The target is an aspartate/glutamate racemase family protein from Pantoea, or possibly one domain of it.

Target sequence: MHIISLPTPFWPGKKNDDSAMIAALQQGIAELVKARVSLITIPCNLAHCYFTEMKAASCGIPLLHIADSALESLPPEATRIAVLATEPTLEAGFYQAQIKASDREIIDSQRLREMTTLLIGRVKTKGFHDPDVQAEWQNLVAEVETHQAEALLIACTDLSPLINGNSYRFAIVDTAASLSRATIKNYKLLSGKTTSDINNTD

Starting antibody Fv, numbered sequentially along each chain: VH: EVQLVESGGGLVQPGGSLRLSCAASGYTYSTGFAHWVRQAPGKGLEWIGGIRPSNGRTIFSPKFKGRFTISADTSKNTAYLQMNSLRAEDTAVYYCARETETSLRYYWGQGTLVTVSS VL: DIQMTQSPSSLSASVGDRVTITCRASSSYDNLNVHWYQQKPGKAPKLLIYSADKLESGVPSRFSGSRSGTDFTLTISSLQPEDFATYYCQQHLFRMTFGQGTKVEIK

The two are predicted to dock like this:
Amino acid sequence: MHIISLPTPFWPGKKNDDSAMIAALQQGIAELVKARVSLITIPCNLAHCYFTEMKAASCGIPLLHIADSALESLPPEATRIAVLATEPTLEAGFYQAQIKASDREIIDSQRLREMTTLLIGRVKTKGFHDPDVQAEWQNLVAEVETHQAEALLIACTDLSPLINGNSYRFAIVDTAASLSRATIKNYKLLSGKTTSDINNTD
Amino acid sequence: EVQLVESGGGLVQPGGSLRLSCAASGYTYSTGFAHWVRQAPGKGLEWIGGIRPSNGRTIFSPKFKGRFTISADTSKNTAYLQMNSLRAEDTAVYYCARETETSLRYYWGQGTLVTVSS
Amino acid sequence: DIQMTQSPSSLSASVGDRVTITCRASSSYDNLNVHWYQQKPGKAPKLLIYSADKLESGVPSRFSGSRSGTDFTLTISSLQPEDFATYYCQQHLFRMTFGQGTKVEIK
């Protein structure tokens, strides 16, 4: 496994530099192509705003899309899907398009976007153990419930640690976790390994 | 102390209707769901559905969707189960359950028996 | 919906025996959890274990719960006469579902 870390984080209230993001992503993918990897995955929703550029740089090496694995992990009967993500991720529209294509409705409101953006910023500055951060998370979950959500996609890794310690009425799919599971599944298929000699990965 | 008391059970003929009530006392969790669960004689527990009284949102088991109606009166802290076109297989003890505030646990009532028989 | 397949449907055991009851969920999610209930004839279900492995207040420590993937287990380490009952697992993700129950009879 080859891991490349890129220095272009999201901050609420800061506009992304598209040229810098694209250049950094293409450079990282070029390193993986040079290393002759058989599969590329990028566990960052924000980076998928540039999926076309990333795929072009992959030079025919399979590149998994984080939204594909997330939708595969949803309960089949769930039709009202909420997505918590950064504003640029939602503006890119790839979750909306895929949810609609699966005969599902996306729950996406200005209030949810504002609450999510504020919470991401506070997680980055105060950490996920902070009592105010925890209270804001509970308020955000309650807001999602008022929209009659049947499942929730967590499409920002800053929010992933907040899932623990609570029970919820709806399924939660962490999109980074679903991508990780899809990565392992696709790697096993490409390598031809049998799962009979390998313990269940979850 | 939270107490849930179901009432309105009894003997009803097939095709009849019955309205069950679940009155809560000491229960102050305004956004907690009220649920109805039934158990036929000698059988397992079967969830019917629930309501969030503060906004009227209902959820149902697919088996019961369209057969029964759930409502609530927040001023009386009471949830209701309306059952229409009753059949012999609807004979059961009907329980209500209310969500706890800090985890998705439940307070339970003692149940009310409904017998559907000619 | 997430189906809960509970096994065995019944068992006979003696006082002092170790008893194990299993529920298997039809699907796994990052927030999947179950509760375990005891029910005696003519009584409402009584919570024993919540969130797979947490003991409810006032429940004897001979009761325990565990999870391995989609498999959830209730264990009674040393069966007592008052443990003669039917046991249910319950999940509440999306919609509430119960296992079909396990009747524990004292031999």
């Amino acid at each position: 496994m080859h891991i490349i870390s890129l220095p272009t984080p999201f901050w609420p209230g800061k506009k992304n530099d598209d040229s810098a993001m694209i250049a950094a992503l293409q450079q990282g993918i070029a390193e993986l192509v040079k290393a002759r990897v058989s599969l590329i995955t990028i566990p960052c929703n924000l980076a998928h705003c540039y999926f076309t550029e990333m795929k072009a740089a992959s030079c025919g090496i399979p590149l998994l899309h984080i939204a594909d694995s997330a939708l595969e992990s949803l309960p089949p009967e769930a039709t009202r899907i909420a997505v918590l993500a950064t504003e640029p991720t939602l503006e890119a529209g790839f979750y909306q398009a895929q949810i609609k294509a699966s005969d599902r409705e996306i729950i996406d409101s200005q209030r949810l976007r504002e609450m999510t953006t504020l919470l991401i910023g506070r997680v980055k500055t105060k950490g996920f153990h902070d009592p105010d951060v925890q209270a804001e998370w509970q308020n955000l979950v309650a807001e999602v419930e008022t929209h009659q959500a049947e499942a929730l996609l967590i499409a920002c890794t800053d929010l992933s640690p907040l899932i623990n310690g609570n029970s919820y009425r709806f399924a939660i799919v962490d999109t980074a976790a679903s991508l990780s599971r899809a990565t392992i599944k696709n790697y096993k298929l490409l390598s031809g390994k049998t799962t009979s000699d390998i313990n269940n990965t979850d | 102390e939270v107490q849930l008391v179901e009432s309105g059970g009894g003997l009803v003929q097939p095709g009849g209707s019955l309205r069950l009530s679940c009155a809560a006392s000491g229960y102050t969790y305004s956004t907690g769901f009220a649920h109805w669960v039934r158990q036929a004689p000698g059988k397992g527990l079967e969830w019917i559905g629930g309501i969030r009284p503060s906004n009227g949102r209902t959820i149902f088991s697919p088996k019961f969707k369209g057969r029964f109606t759930i409502s609530a009166d927040t001023s009386k802290n009471t949830a209701y189960l309306q059952m229409n076109s009753l059949r012999a297989e609807d004979t059961a003890v009907y329980y209500c359950a209310r969500e706890t505030e800090t985890s998705l646990r439940y307070y339970w009532g003692q149940g009310t028996l409904v017998t559907v028989s000619s | 919906d997430i189906q809960m397949t509970q096994s065995p449907s019944s068992l006979s055991a003696s006082v002092g025996d170790r008893v194990t009851i299993t529920c298997r969920a039809s699907s796994s999610y990052d927030n999947l959890n179950v509760h375990w209930y005891q029910q005696k004839p003519g009584k409402a279900p009584k919570l024993l274990i919540y969130s797979a492995d947490k003991l409810e207040s006032g429940v004897p420590s001979r009761f325990s719960g565990s999870r391995s993937g989609t498999d959830f287990t209730l264990t009674i380490s040393s069966l007592q006469p008052e443990d003669f009952a039917t046991y249910y697992c319950q999940q509440h993700l999306f919609r509430m579902t119960f296992g079909q129950g396990t009747k524990v009879e004292i031999k």

Every structure and outcome here is a computed prediction, not an experimental result.

## Design 1: L:Asp30Tyr

Residues marked H: or L: belong to the antibody's heavy or light chain, and unmarked ones to the target. In CDR-L1, L:Asp30 forms a salt bridge with Arg181 and a hydrogen bond to the Asp174 backbone. Does L:Asp30Tyr damage predicted binding?

It doesn't; predicted binding improves, and this design becomes the parent. The tyrosine rests against Leu74, Pro75 and Ala171, a nonpolar patch that plausibly suits a ring. The pose also shifts, bringing new CDR-H2 contacts with Gln148 and Glu77, so the gain may not be purely local.

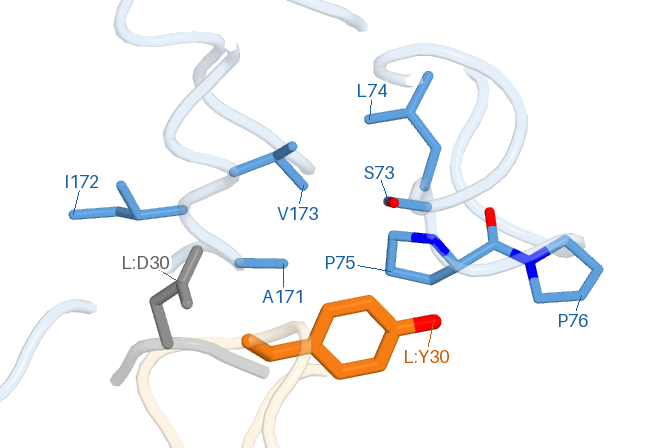
L:Asp30Tyr near Leu74, Pro75 and Ala171, with the old side chain gray, the new one orange and target residues blue. These views use one predicted model apiece and draw its polar contacts as dashes; the text counts only contacts that most of the models share.

## Design 2: L:Arg95Ala

L:Arg95, in CDR-L3, forms a salt bridge with Glu77. Would the L:Arg95Ala variant be expected to bind more weakly than the parent, or more strongly?

Far more weakly, most likely, so the parent stays. No reliable pose emerges. Alanine removes both the charge and most of the side chain, and either loss could matter.

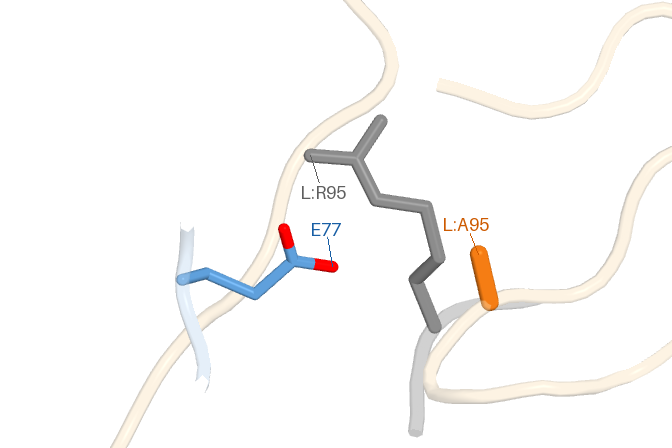
L:Arg95Ala beside Glu77.

## Design 3: L:Tyr29Gly, L:Tyr30Asp, L:Arg95Thr

In the parent, L:Tyr29 leans on Arg181, L:Tyr30 covers Leu74, Pro75 and Ala171, and L:Arg95 pairs with Glu77. Is predicted binding better after L:Tyr29Gly, L:Tyr30Asp and L:Arg95Thr, or not?

Better, yes, and all three swaps carry forward. The glycine makes no lasting contact, while the aspartate regains its bonds to Arg181 and Asp174 and touches Val173. The threonine sits against Glu77, so a salt bridge there is evidently dispensable in this setting. No single swap can take the credit.

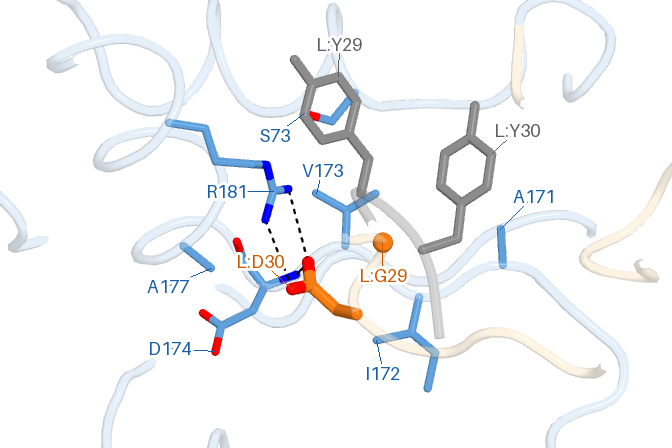
L:Tyr30Asp and L:Tyr29Gly near Val173, Asp174 and Arg181.

## Design 4: H:Ser103Ala

The backbone of H:Ser103, in CDR-H3, hydrogen-bonds to Arg169. Does H:Ser103Ala harm binding in the model?

It doesn't; predicted binding is about level, and the parent stays. The alanine only grazes Arg169, and H:Leu104 loses contact with Ser167. A new backbone hydrogen bond between L:Asp30 and Ile172 may compensate.

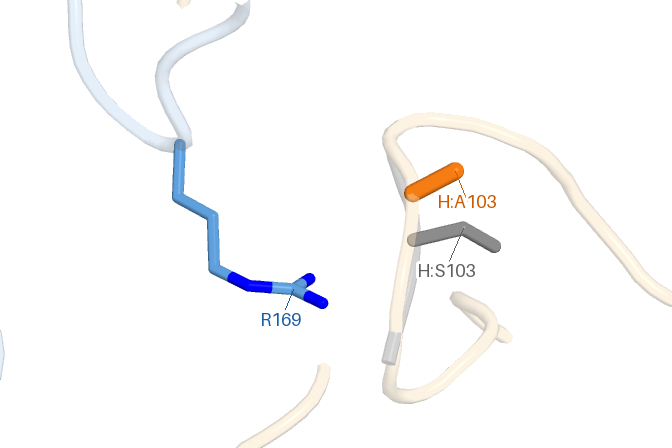
H:Ser103Ala beside Arg169.

## Design 5: L:Asp30Thr

L:Asp30 touches Val173 and Asp174, bonds to the latter's backbone and pairs with Arg181. Would L:Asp30Thr make predicted binding weaker, or stronger?

Probably neither; the two are roughly equal, and the aspartate stays. Threonine merely brushes Ser73 and the strand from Ala171 to Val173. L:Asn31 leaves Tyr168 but gains a backbone hydrogen bond with Ile172. The Arg181 salt bridge thus appears optional.

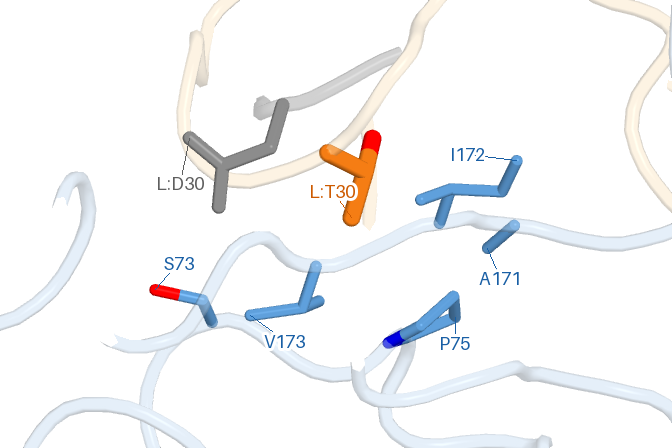
L:Asp30Thr near Ser73, Ala171, Ile172 and Val173, with the old binder laid onto the new pose.

## Design 6: H:Arg52His

H:Arg52, in CDR-H2, lies against Gln148. Is modelled binding better after H:Arg52His, or not?

It is far worse, so the arginine stays. The model cannot place the antibody with confidence. Histidine is shorter and mostly uncharged, and may lack the reach or charge this site needs, though one lost contact hardly explains so large a drop.

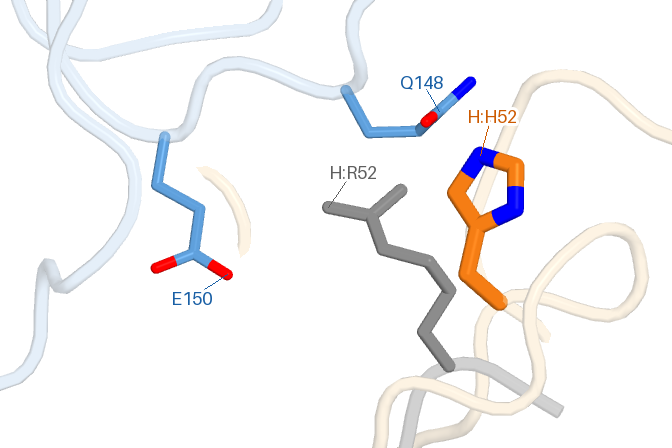
H:Arg52His near Gln148 and Glu150.

## Design 7: H:Ser103Asp

H:Ser103 still meets Arg169 through a backbone hydrogen bond. Does H:Ser103Asp damage predicted binding?

It doesn't; predicted binding holds roughly steady, and the parent stays. Despite its opposite charge, the aspartate scarcely reaches Arg169 and forms no salt bridge. As with alanine, L:Asp30 gains a backbone bond with Ile172. The side chain at H:103 seems to matter little.

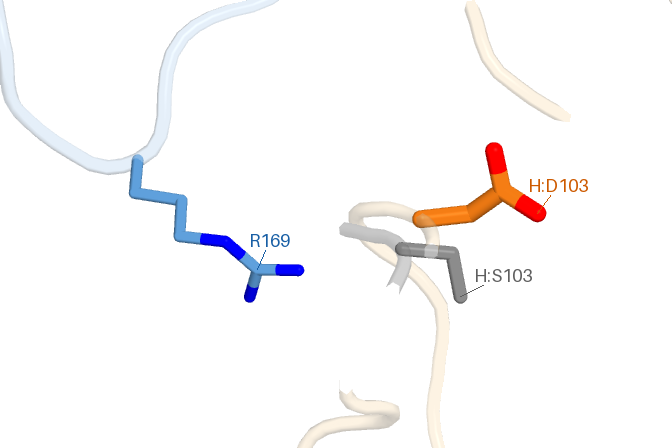
H:Ser103Asp beside Arg169.

## Design 8: L:Leu93Val

L:Leu93, in CDR-L3, nestles against Ala171. Would the L:Leu93Val variant be expected to bind more weakly than the parent, or more strongly?

More strongly, most likely, and it becomes the parent. Valine keeps the same nonpolar contact with Ala171. The shorter side chain may fit this version of the interface more comfortably, but the contacts do not explain the gain.

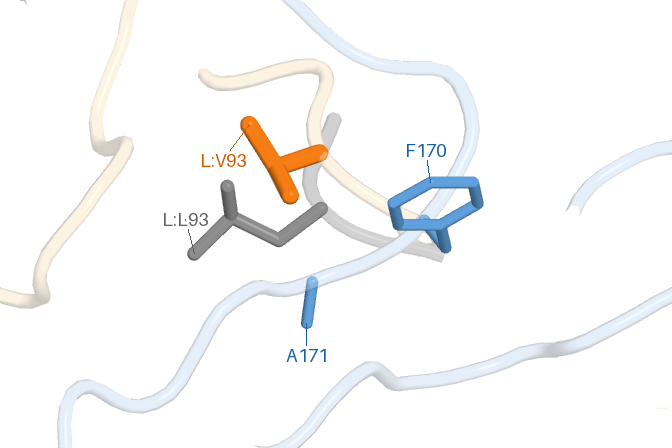
L:Leu93Val beside Phe170 and Ala171.

## Design 9: L:Gly29Tyr, L:Val93Leu, L:Thr95Lys

L:Gly29 has no stable partner, L:Val93 touches Ala171, and L:Thr95 touches Glu77. Is predicted binding better after L:Gly29Tyr, L:Val93Leu and L:Thr95Lys, or not?

It is much worse, and none of the swaps is kept. There is no dependable pose from which to read contacts. All three swaps add bulk, which might crowd the light-chain loops, but none can be singled out.

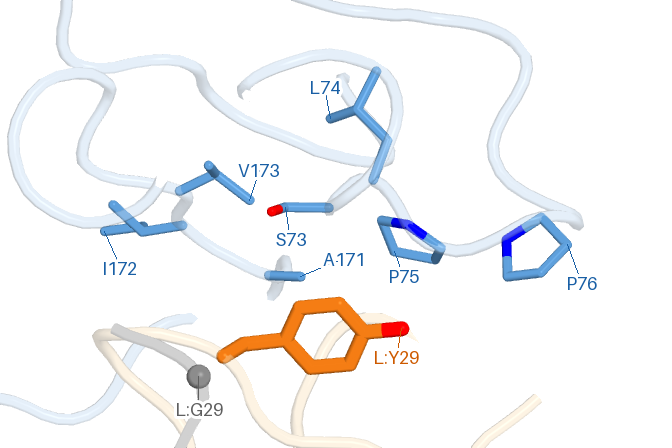
L:Gly29Tyr near Leu74, Pro75 and Ala171.

## Design 10: H:Thr31Ile

H:Thr31, in CDR-H1, only just reaches Gln148. Does H:Thr31Ile hurt binding in the model?

It doesn't; predicted binding is essentially stable, and the parent stays. Isoleucine makes fuller contact with Gln148, and L:Phe94 now touches Pro75. Extra nonpolar surface against a polar glutamine seems to earn little.

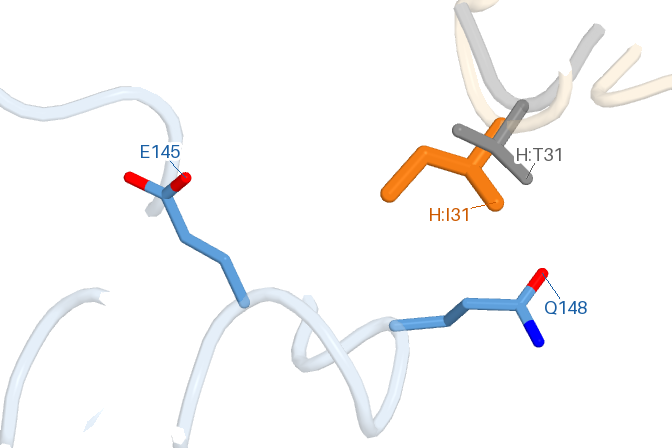
H:Thr31Ile near Glu145 and Gln148.

## Design 11: H:Leu104Ile

H:Leu104, in CDR-H3, lies along the loop of Ser167, Tyr168 and Arg169. Would H:Leu104Ile make predicted binding weaker, or stronger?

Probably neither, and the leucine stays. Isoleucine covers the same residues, suggesting that this spot accepts a nonpolar side chain of this size with either branching pattern.

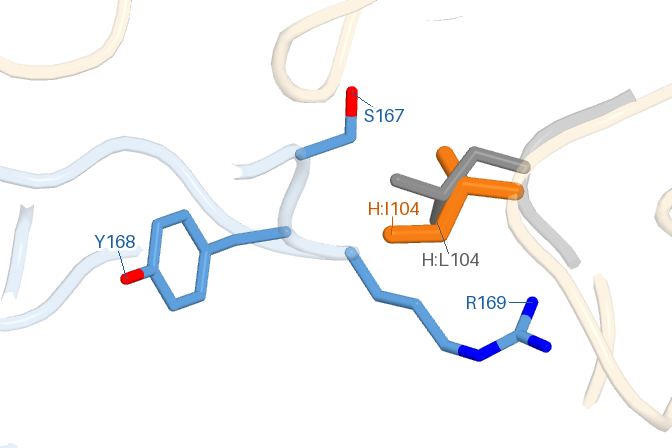
H:Leu104Ile against Ser167, Tyr168 and Arg169.

## Design 12: H:Thr100Ser, L:Gly29Tyr, L:Val93Leu

The backbone of H:Thr100, in CDR-H3, hydrogen-bonds to Arg169. L:Gly29 makes no regular contact, and L:Val93 touches Ala171. Is predicted binding better after H:Thr100Ser, L:Gly29Tyr and L:Val93Leu, or not?

Better, yes, and this becomes the parent. The serine keeps the backbone bond, the tyrosine covers Pro75 and Ala171, and the leucine spans Phe170 and Ala171. L:Ser28 and L:Phe94 gain backbone bonds to Arg181 and Arg169, respectively. Among the losses are the H:Glu99 salt bridge with Arg169 and the L:Asn33 bond to Ser167.

Broader nonpolar coverage may help. However, both light-chain swaps also appear in design 9, so their value seems to depend on what occupies H:100 and L:95.

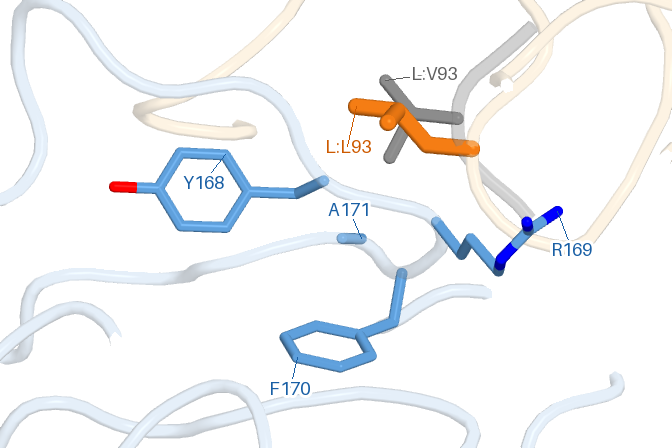
L:Val93Leu near Phe170 and Ala171.

## Design 13: H:Glu101Asp, H:Leu104Asn, L:Tyr29Trp

H:Glu101, in CDR-H3, bonds to Arg169 through its backbone. H:Leu104 lies along Ser167 to Arg169, and L:Tyr29 covers Pro75 and Ala171. Do H:Glu101Asp, H:Leu104Asn and L:Tyr29Trp damage predicted binding?

They do; predicted binding suffers badly, and the parent stays. Tryptophan keeps the tyrosine's contacts and adds a hydrogen bond to the Ser73 backbone. The aspartate hardly touches Arg169, and the asparagine trades leucine's packing for a bond to the Tyr168 backbone. H:Ser103 and L:Phe94 also lose their bonds to Arg169. A loosened grip on that loop is a likely cause, though no swap is tested alone.

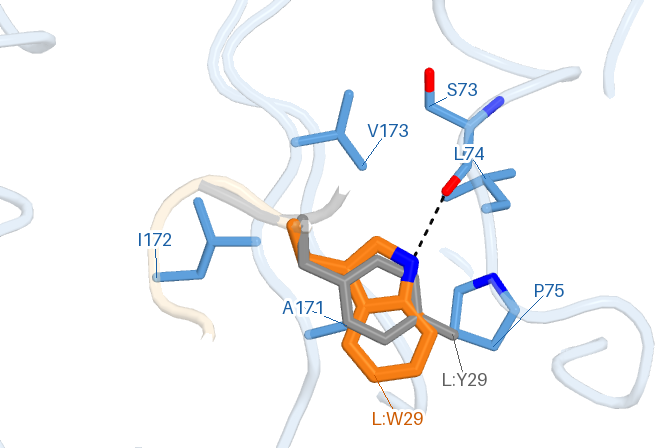
L:Tyr29Trp near Ser73, Pro75 and Ala171.

## Design 14: H:Thr31Ile, H:Glu101Pro, L:Thr95Lys

H:Thr31 grazes Gln148, H:Glu101 has its backbone bond to Arg169, and L:Thr95 now has no consistent partner. Would a variant with H:Thr31Ile, H:Glu101Pro and L:Thr95Lys be expected to bind more weakly than the parent, or more strongly?

Probably neither; it is roughly equal, so the parent stays. Isoleucine presses on Gln148, proline makes no lasting contact, and lysine forms a salt bridge with Glu77. H:Glu99 pairs with Arg169 again and H:Ser54 bonds to Gln148, while L:Ser28 lets go of Arg181. Gains and losses may cancel, and lysine at L:95 is evidently tolerable in this combination.

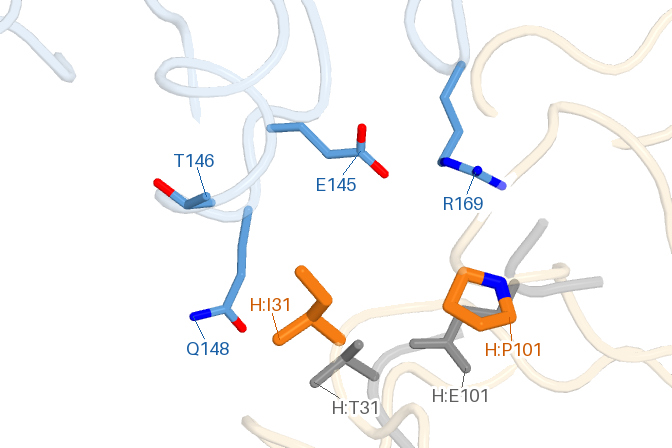
H:Thr31Ile and H:Glu101Pro near Gln148 and Arg169.

## What the predictions favor

Design 12 is the best overall: VH: EVQLVESGGGLVQPGGSLRLSCAASGYTYSTGFAHWVRQAPGKGLEWIGGIRPSNGRTIFSPKFKGRFTISADTSKNTAYLQMNSLRAEDTAVYYCARESETSLRYYWGQGTLVTVSS VL: DIQMTQSPSSLSASVGDRVTITCRASSSYDNLNVHWYQQKPGKAPKLLIYSADKLESGVPSRFSGSRSGTDFTLTISSLQPEDFATYYCQQHLFTMTFGQGTKVEIK

It has a confidently modelled interface and is predicted to bind far better than the start. After the reversions, it differs only by H:Thr100Ser and L:Arg95Thr, neither of which is tested alone.

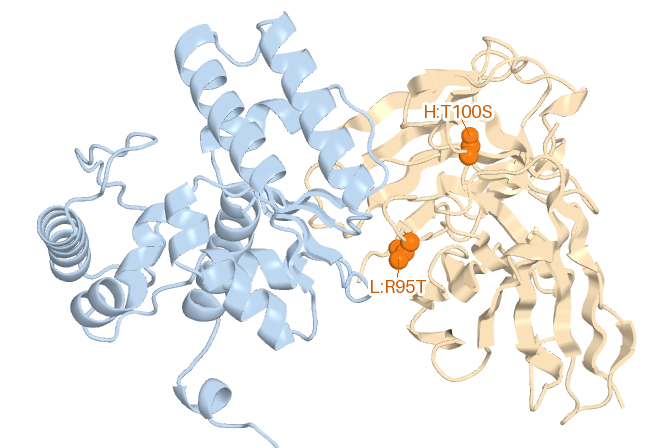
The final complex, with the target pale blue, the binder pale orange and side chains that differ from the start as orange spheres.

The predictions favor a firm hold on the loop and strand from Ser167 to Asp174. Arg169 bonds to the backbones of H:Ser100, H:Glu101, H:Ser103 and L:Phe94, so loop shape probably matters more there than added negative charge. Leucine or isoleucine suits H:104, and L:Asn31 supplies hydrogen bonds to the Phe170 and Ile172 backbones.

The patch of Pro75, Phe170 and Ala171 accepts an aromatic ring from CDR-L1 and leucine or valine at L:93, depending on the other residues present. L:Asp30 complements Arg181, though its charge is not essential. On the polar side, H:Arg52 and H:Asn55 meet Gln148, H:Arg57 pairs with Glu150, and the framework residue H:Lys65 pairs with Glu77.

The predictions argue against histidine at H:52, alanine at L:95, and combinations that strip both packing and backbone bonds from the Arg169 loop. They also warn against assuming that swaps tolerated in one design will transfer to another.